The target is a Nitrospiraceae protein containing a light-independent protochlorophyllide reductase subunit B-like C-terminal domain: MMRCTCGSDFRCEVLEEWEDGQILLRYRCNRCGFRVGIETDDRKGGVLFDNPVWTDEARHRLERLPPYVGPLVRQDVEDYADRNGLTVISTDVMTEAGNQGMVSWHPEAKQRLSRVPGPVRAMARVELERTAQDRGLSEVTVELMEEIKARYFGMAAPRS

The starting design is a 63-residue minibinder: QRRRLRRRIRRLVRDPRLRRRLRRLLRFDEAYLRRLFPPDTDVYLYVFDPDDNFAGEEAVFQR

Structure prediction before any mutation:
């Protein structure tokens, strides 16, 4: 807890990414107006926070995502961070989460996915990749696609 | 541009007499940070007055 000698608390106003894996946190005391900056490693700076925090750069990158994708990416990145004991979510953490969840696609599975209409395709891709990742699979296969369809629609038959 | 700002701030704090003055301006318990961070963590403080002028920098931990 960042407490000012005037008796009030400092509040974090800015969380910036600096070069070489450093972050700058800017705190300000609401009562006396003193500002303190803390520069430290992004992987260790999390000790200052009780809950996940996104750097200004990472939040901006997240906010630029399409509406149907942004919330899913946020959840995936926060899950990745939690699994790895990370509290500060930087753009590097976002990239790692994306790479960690990267699952290859068998060519036939990829072809079948391409036949799905745009918004449903994005959701299906995320769900299948997440399922493969959760099971420790490195590839989405037609078999996995058929299993997921059967689970939600009862059968792999064209009539659902 | 951020690298340039950091170099400028660090250059200003190299004077030992200035560093002692900056410690007197510190408005929170530096020892709190020492207890919170792992011992091999480099932590730097940047102190600004209420008018947003840079007042100084001090390394909290060094290896």
């Amino acid at each position: 807890m960042m407490r000012c000698t005037c008796g009030s608390d400092f509040r974090c106003e800015v969380l910036e990414e600096w070069e070489d894996g450093q972050i700058l946190l800017r705190y300000r005391c609401n009562r006396c107006g003193f500002r303190v900056g803390i520069e430290t490693d992004d992987r260790k700076g999390g000790v200052l926070f009780d809950n996940p925090v996104w750097t200004d750069e990472a939040r901006h990158r997240l906010e630029r995502l399409p509406p149907y994708v942004g919330p899913l990416v946020r959840q995936d990145v926060e899950d990745y961070a939690d699994r790895n004991g990370l509290t500060v979510i930087s753009t590097d953490v976002m990239t790692e989460a994306g790479n960690q969840g990267m699952v290859s696609w068998h060519p036939e599975a990829k072809q079948r996915l391409s036949r799905v209409p745009g918004p449903v395709r994005a959701m299906a891709r995320v769900e299948l990749e997440r399922t493969a990742q959760d099971r420790g699979l490195s590839e989405v296969t037609v078999e996995l696609m058929e299993e997921i369809k059967a689970r939600y629609f009862g059968m792999a038959a064209p009539r659902s | 541009q951020r690298r340039r700002l950091r170099r400028r701030i660090r250059r200003l704090v190299r004077d030992p007499r200035l560093r002692r003055r900056l410690r007197r301006l510190l408005r929170f318990d530096e020892a709190y940070l020492r207890r919170l961070f792992p011992p091999d963590t480099d932590v730097y403080l940047y102190v600004f007055d209420p008018d947003d002028n840079f007042a100084g920098e001090e390394a909290v931990f060094q290896r």

The site centers on a target strand running through R35, G37 and E39, which pairs with the binder's first strand. The binder's helix reaches from the target's N-terminal residues and F34 across to V47 and L48, while its arginine-rich tail lies near the target's W18. Every structure and binding effect here comes from computation, not experiment.

## Round 1: F28->H/D42->P

The binder's helix residue F28 rests against the target's M2, F10 and V36, and its loop residue D42 makes a backbone hydrogen bond to the target's T40. Is the effect of F28->H/D42->P on affinity positive, negative, or null?

Prediction: Strongly positive, making this the current lead.

The binder shifts. H28 hydrogen-bonds to the backbone of target R3 and touches T5, P42 keeps the bond to T40, and binder L25 meets target C4. Histidine may suit the exposed backbone and proline may stiffen the loop, but their contributions can't be separated.

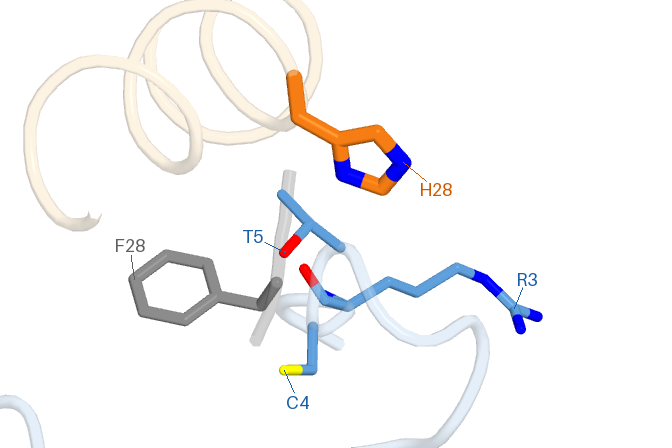
F28->H near target R3, C4 and T5, with the old binder laid onto the new pose (old side chain gray, new orange, target residues blue). Here and below, any dashes link polar atoms that lie close in one sampled model; the text goes by what most predictions agree on, which may be fewer bonds.

## Round 2: H28->W/P42->A

These edits replace the same two residues, which hydrogen-bond to target R3 and T40. Does H28->W/P42->A improve complementarity with the target?

Prediction: No, binding worsens sharply.

The variant has no reliable placement, so there are no contacts to read. Tryptophan may be too bulky here, though the loop has also lost its proline.

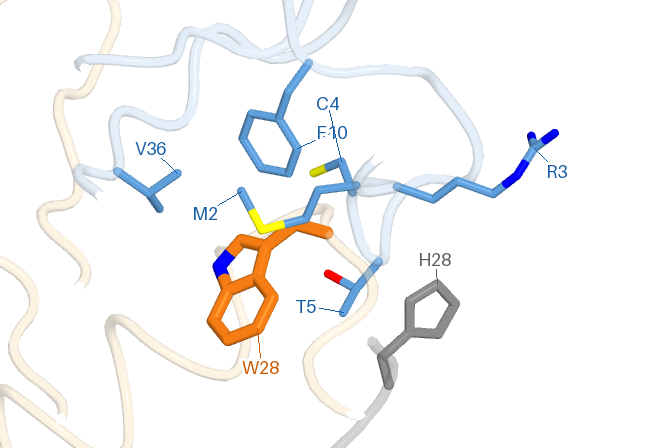
H28->W laid onto the earlier pose, near target M2, R3, C4, T5, F10 and V36.

## Round 3: F48->E/D52->E

Binder F48 lies against target R26, R35 and V36, while binder D52 forms a salt bridge with R35. Would F48->E/D52->E be preferred over the current lead?

Prediction: No, the lead binds far better.

E52 preserves the salt bridge and E48 the backbone pairing with R35, but the ring's packing is gone. Even beside arginines, extra negative charge seems a poor substitute for an aromatic surface.

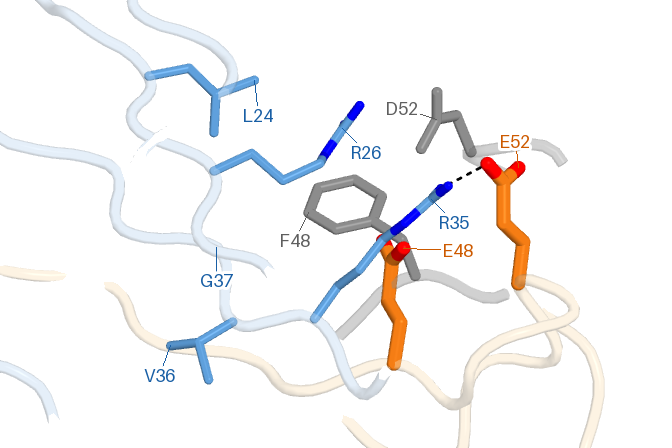
F48->E/D52->E with target L24, R26, R35, V36 and G37.

## Round 4: L36->F/L45->I

Binder L36, in the helix, touches target V47 and L48, and the binder's strand residue L45 touches target I38. Would L36->F/L45->I be worth keeping?

Prediction: No, binding declines steeply.

Both replacements keep those partners, and I45 adds target V36. Farther along the helix, however, L25 leaves target C4 and T5, and H28 loses its hydrogen bond. The altered shapes may unseat the helix.

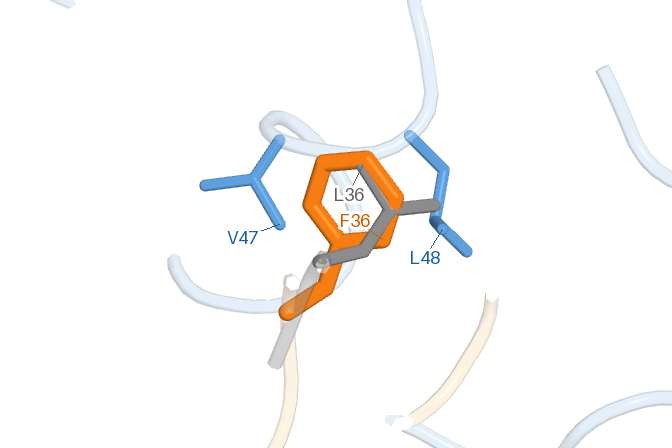
L36->F with target V47 and L48.

## Round 5: R4->H/D51->T

In the binder's tail, R4 only grazes target W18 and E19, and its loop residue D51 has no consistent partner. If the budget covers only variants that improve binding, does R4->H/D51->T qualify?

Prediction: It doesn't; binding goes down.

H4 settles against W18 and T51 stays free, while binder L25 loses target C4 and F34. Removing a positive charge near acidic residues could matter, but the cause is unclear.

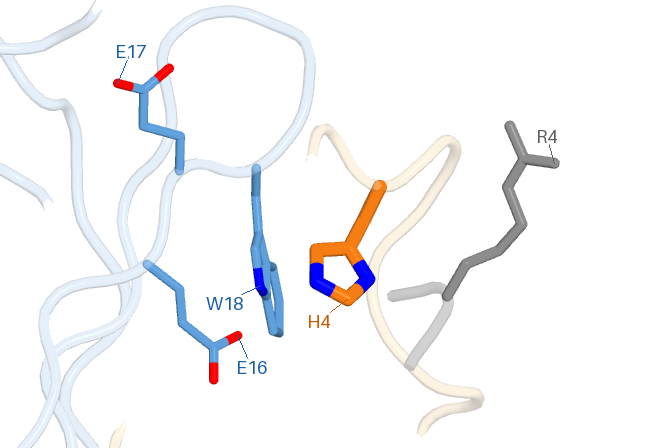
R4->H near target E16, E17 and W18, with the old binder laid onto the new pose.

## Round 6: R21->Q/L36->Y

Two helix residues change: R21, which leans on target F34, and L36, which meets target V47 and L48. Is the effect of R21->Q/L36->Y on affinity positive, negative, or null?

Prediction: Strongly negative.

Q21 keeps F34 and adds a hydrogen bond to target T5, and Y36 retains leucine's partners. Yet binder L25 again leaves target C4 and T5. The echo of round 4 suggests that a ring at 36 fits poorly, although neither round tests it alone.

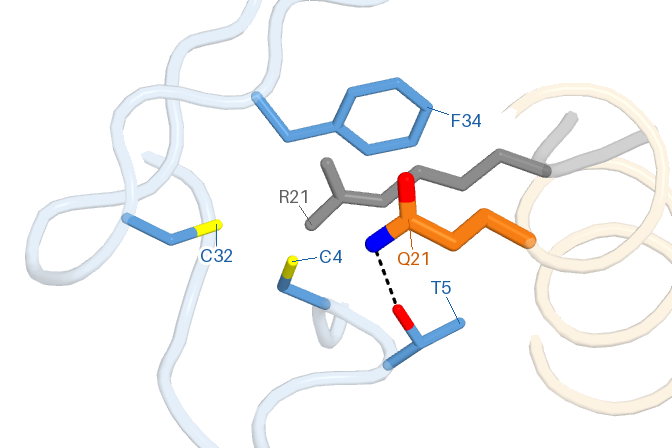
R21->Q with target C4, T5, C32 and F34.

## Round 7: R4->H/L36->V

Histidine again replaces the loosely engaged R4, while a smaller residue replaces L36 against target V47 and L48. Does R4->H/L36->V improve complementarity?

Prediction: No, binding worsens.

H4 finds no lasting contact, and V36 reaches only V47. Valine is shorter and less comfortable in helices than leucine, but round 5 shares both R4->H and a similar decline, so valine may not be responsible.

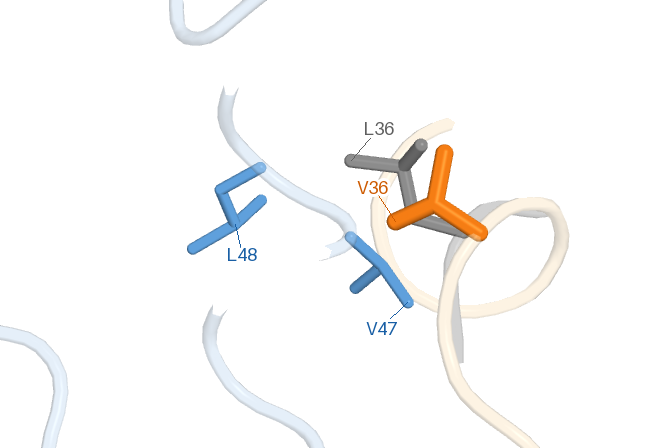
L36->V with target V47 and L48.

## Round 8: R6->K/Y32->F

Binder R6 has no regular partner. Binder Y32 sits against target M1 and M2 and hydrogen-bonds to M1's backbone. Would R6->K/Y32->F be preferred over the current lead?

Prediction: No, the lead binds much better.

K6 reaches target W18, which binder L5 loses. F32 keeps the methionine contacts, but without a hydroxyl it drops the hydrogen bond. That bond may help position this lead's helix, since L25 also slips from target C4 and F34.

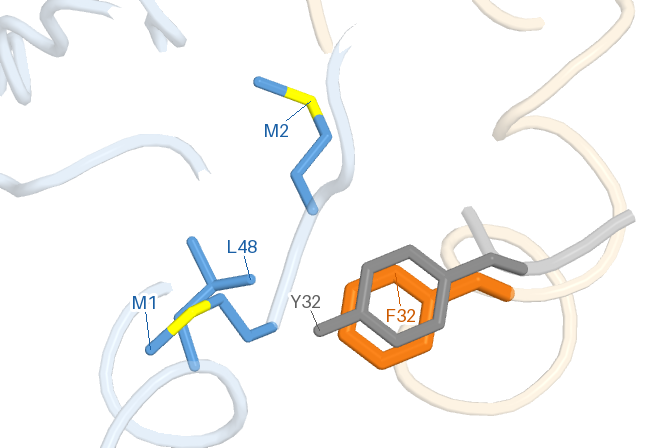
Y32->F with target M1, M2 and L48.

## Round 9: R8->L/P42->E

The tail's R8 touches target E16 and makes a backbone hydrogen bond to target R26. Binder P42 makes one to target T40. Would R8->L/P42->E be worth keeping?

Prediction: No, binding declines.

E42 preserves its bond, but L8 has no stable contact, and binder L25 loses target C4 and F10. Leucine is plausibly a poor replacement for an arginine beside a glutamate.

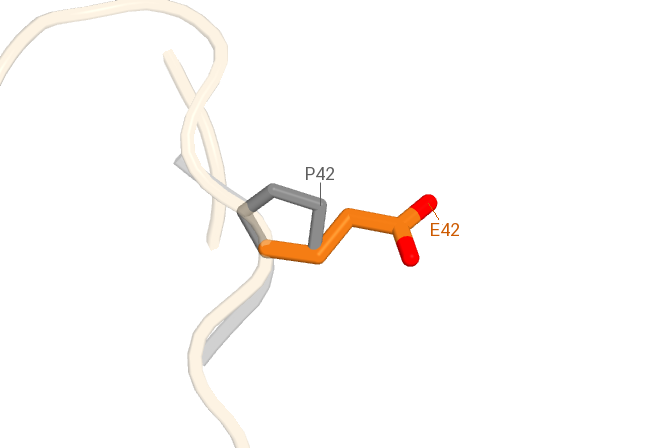
P42->E, with no target residue close enough to draw.

## Round 10: H28->S/T41->H

Binder H28 engages target R3 and T5, while the binder's loop residue T41 rests on target K44. On an improvements-only budget, does H28->S/T41->H qualify?

Prediction: It doesn't; binding falls a long way.

H41 keeps K44 and gains a hydrogen bond to target T40. S28 merely brushes R3, however, and binder L25 loses target C4, T5 and F34. Serine is probably too short to do histidine's job.

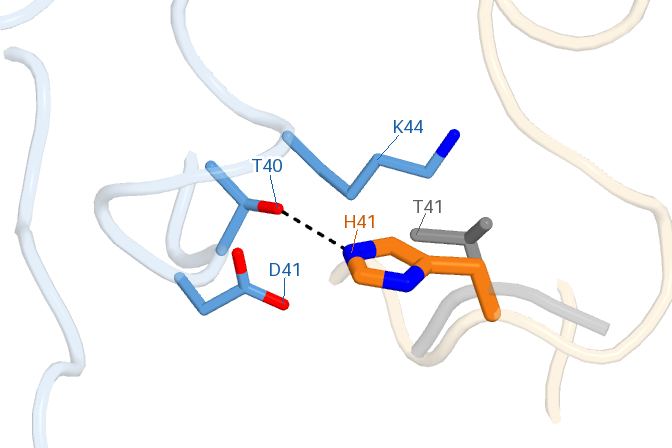
T41->H with target T40, D41 and K44.

## Round 11: R7->K/F37->W

The tail's R7 has no fixed partner, whereas F37, just past the binder's helix, nestles against target T40, V47 and L48. Is the effect of R7->K/F37->W on affinity positive, negative, or null?

Prediction: Negative, by a wide margin.

K7 skims target E19, and W37 holds no consistent contact. Binder H28 and Y32 lose their hydrogen bonds to the target's N-terminal backbone. The larger ring may not fit where phenylalanine sits.

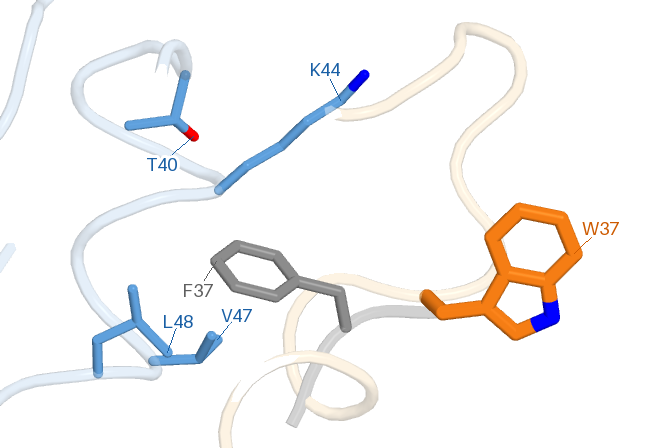
F37->W with target T40, K44, V47 and L48.

## Round 12: F37->W/V47->M

The same swap at F37 now accompanies an edit to the binder's own V47, a strand residue touching target F34. Does F37->W/V47->M improve complementarity?

Prediction: No, binding worsens greatly.

W37 moves to target I38, T40 and K44, hydrogen-bonding to K44's backbone, and M47 only grazes target R35. Binder H28 and P42 lose their hydrogen bonds. In both pairings tryptophan misses target V47 and L48, which strengthens the suspicion that it is too large.

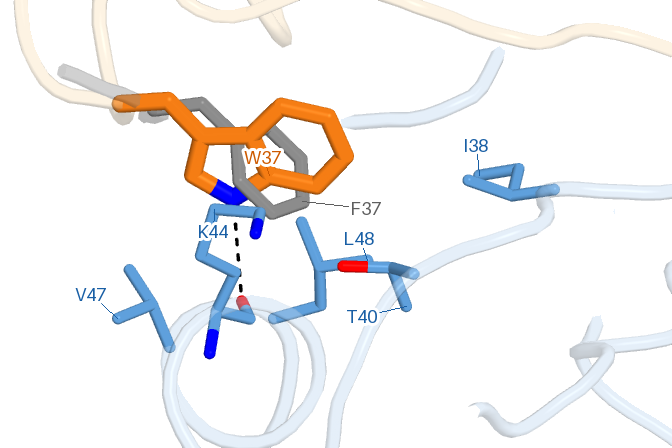
F37->W with target I38, T40, K44, V47 and L48.

## Round 13: R6->V/L33->K

Binder R6 is unattached, and the helix's L33 makes only glancing contact with target M2. Would R6->V/L33->K be preferred over the current lead?

Prediction: No, the lead binds far better.

No dependable pose emerges. L33 touches target I38 in several other designs, so lysine may be putting charge into a greasy region, but the valine could also contribute.

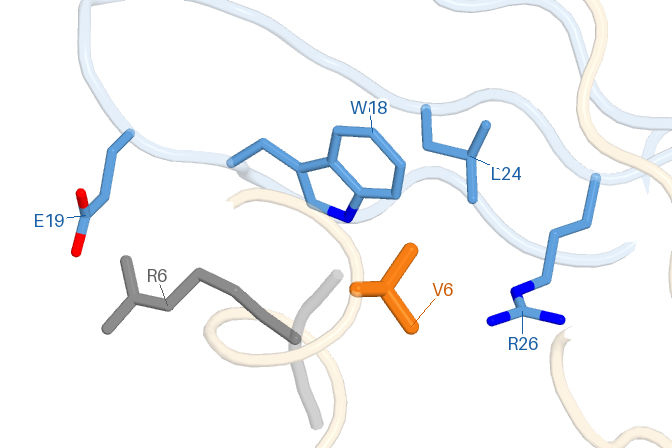
R6->V laid onto the earlier pose, near target W18, E19, L24 and R26.

## Round 14: P42->S/Y46->M

Binder P42 bonds to target T40. The strand's Y46 touches target W18, L24, G37 and E39, pairing with G37's backbone and hydrogen-bonding to E39. Would P42->S/Y46->M be worth keeping?

Prediction: Not especially; binding barely changes, and the lead stays.

S42 keeps its bond, and M46 keeps everything except E39. Binder F48 loses its backbone pairing, while binder R6 gains a salt bridge with target E16. Methionine seems to cover enough of tyrosine's surface, perhaps with compensation from the tail.

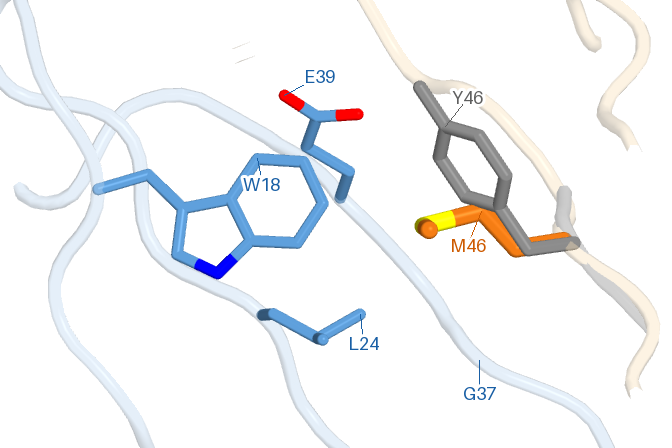
Y46->M with target W18, L24, G37 and E39.

## Round 15: I9->P/P42->E

The tail's I9 lightly brushes target R26, and binder P42 has its backbone bond to target T40. With funds only for better binders, does I9->P/P42->E qualify?

Prediction: It qualifies; binding goes up, and this becomes the current lead.

P9 makes no lasting contact, E42 keeps the bond, and binder L5 leaves target W18, so the contacts don't explain the gain. P42->E also appears in round 9's decline, which points to the accompanying edit as the difference. Proline may usefully restrict the tail.

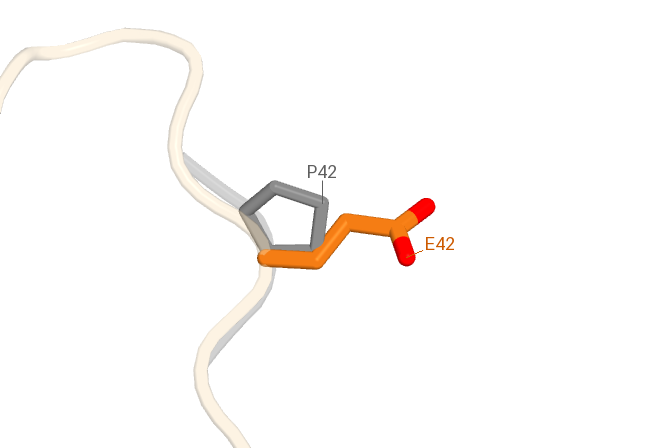
P42->E, with no target residue near enough to show.

## Round 16: D29->V/E42->P

The helix's D29 touches target M2 and R3 and hydrogen-bonds to R3's backbone. Binder E42, bonded to target T40, returns to proline. Is the effect of D29->V/E42->P on affinity positive, negative, or null?

Prediction: Strongly positive, and both edits enter the current lead.

The pose shifts again. V29 meets target V36, binder L18 and L22 gather on target F34, and binder L5 gains a backbone hydrogen bond to target E39. P42 keeps the T40 bond. Replacing a charge with a small hydrophobic group probably lets the helix settle onto this nonpolar surface, though proline may share the credit.

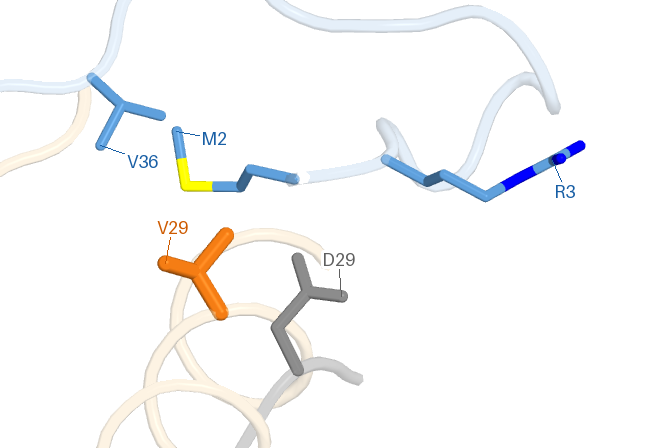
D29->V with target M2, R3 and V36.

## Round 17: L5->M/L18->Q

Binder L5 now lies on target L24 and G37 and bonds to E39, while the helix's L18 touches target F34. Does L5->M/L18->Q improve complementarity?

Prediction: No, binding is essentially unchanged, and the lead stays.

M5 has no persistent contact, and Q18 still touches F34. The tail's grip appears dispensable, and glutamine seems able to stand in for leucine against the ring.

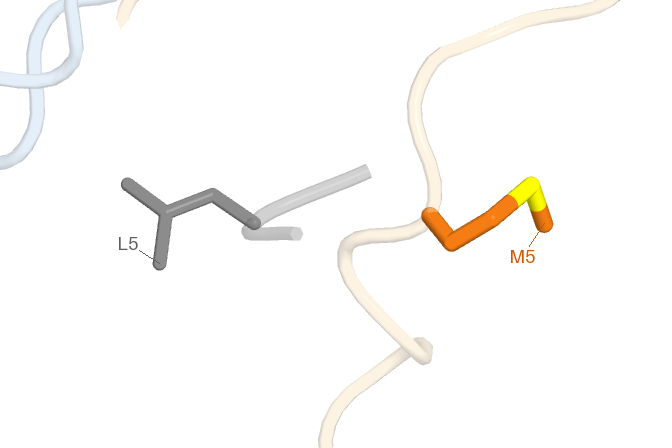
L5->M, with the old binder laid onto the new pose and no target residue close enough to draw.

## Round 18: L5->Y/D52->T

These edits replace binder L5, against target L24, G37 and E39, and binder D52, salt-bridged to target R35. Would L5->Y/D52->T be preferred over the current lead?

Prediction: No, the lead binds much better.

Neither replacement holds a contact, though binder R7 gains a salt bridge with target E39 and binder N53 hydrogen-bonds to R35. Since round 17 tolerates losing L5's contacts, the missing D52 salt bridge is the likelier cause, but tyrosine's bulk can't be excluded.

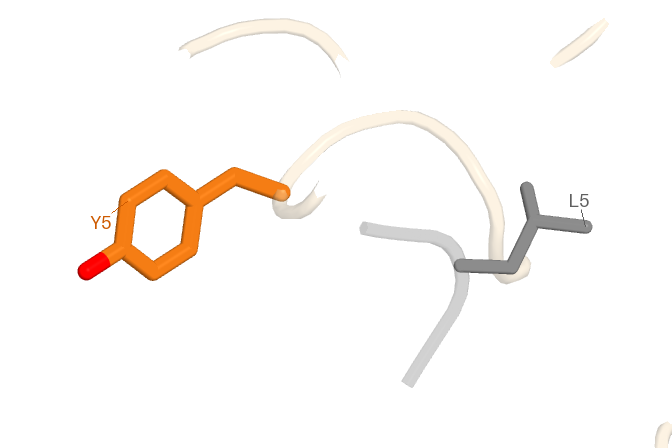
L5->Y, with the old binder laid onto the new pose and no target residue within drawing range.

## Round 19: L5->A/R24->K

Alanine trims back binder L5 where it meets target L24 and G37, and lysine replaces the helix's R24, which skims target T5. Would L5->A/R24->K be worth keeping?

Prediction: Not especially; binding hardly moves, and the lead stays.

A5 touches target W18 instead, and K24 is as loosely engaged as arginine. Neither original side chain appears essential.

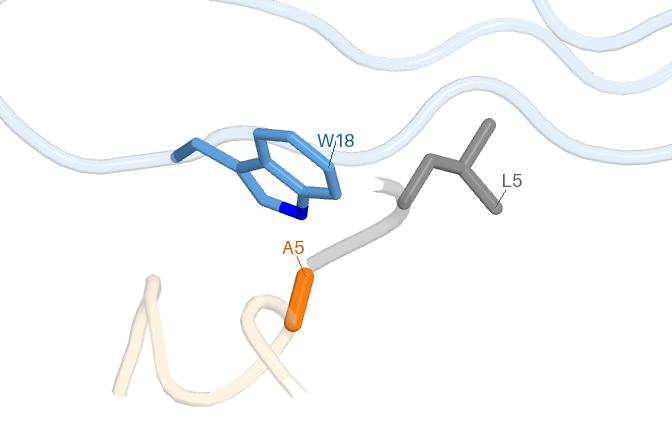
L5->A near target W18, with the old binder laid onto the new pose.

## What this target wants

The best design comes from round 16 and carries I9->P/F28->H/D29->V/D42->P relative to the start. It has a confidently modelled interface and is predicted to bind far better than the starting design.

Its sequence is: QRRRLRRRPRRLVRDPRLRRRLRRLLRHVEAYLRRLFPPDTPVYLYVFDPDDNFAGEEAVFQR

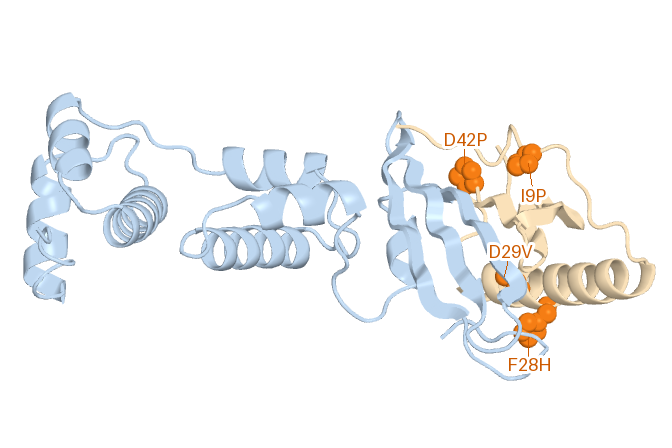
The final complex, with the target pale blue, the binder pale orange and side chains that differ from the start as orange spheres.

The predictions favor a binder whose strand pairs with target E39, G37 and R35 through positions 44, 46 and 48. They favor phenylalanine at 48 and aspartate at 52, both against R35, while methionine appears acceptable at 46.

Along the helix, they favor a largely hydrophobic face: L22 and L25 on target F34, with L25 also covering C4, T5 and F10, then V29 on target V36 and L33 on target I38. Histidine at 28 supplies a hydrogen bond to the target's N-terminal backbone, with Y32 nearby against target M2. Binder L36 and F37 appear well sized for target V47 and L48. Position 42 bonds to target T40 through its backbone, and the best design has proline both there and at 9. Positions 5, 18 and 24 look more forgiving.

Because the edits come in pairs, the warnings are inferences. The predictions argue against rings at 36, tryptophan at 28 or 37, serine at 28, charge at 33 or 48, and removing the acid at 52. Many variants with weaker predicted binding pull L25 away from target C4, so a new local contact is worth weighing against how the whole helix sits.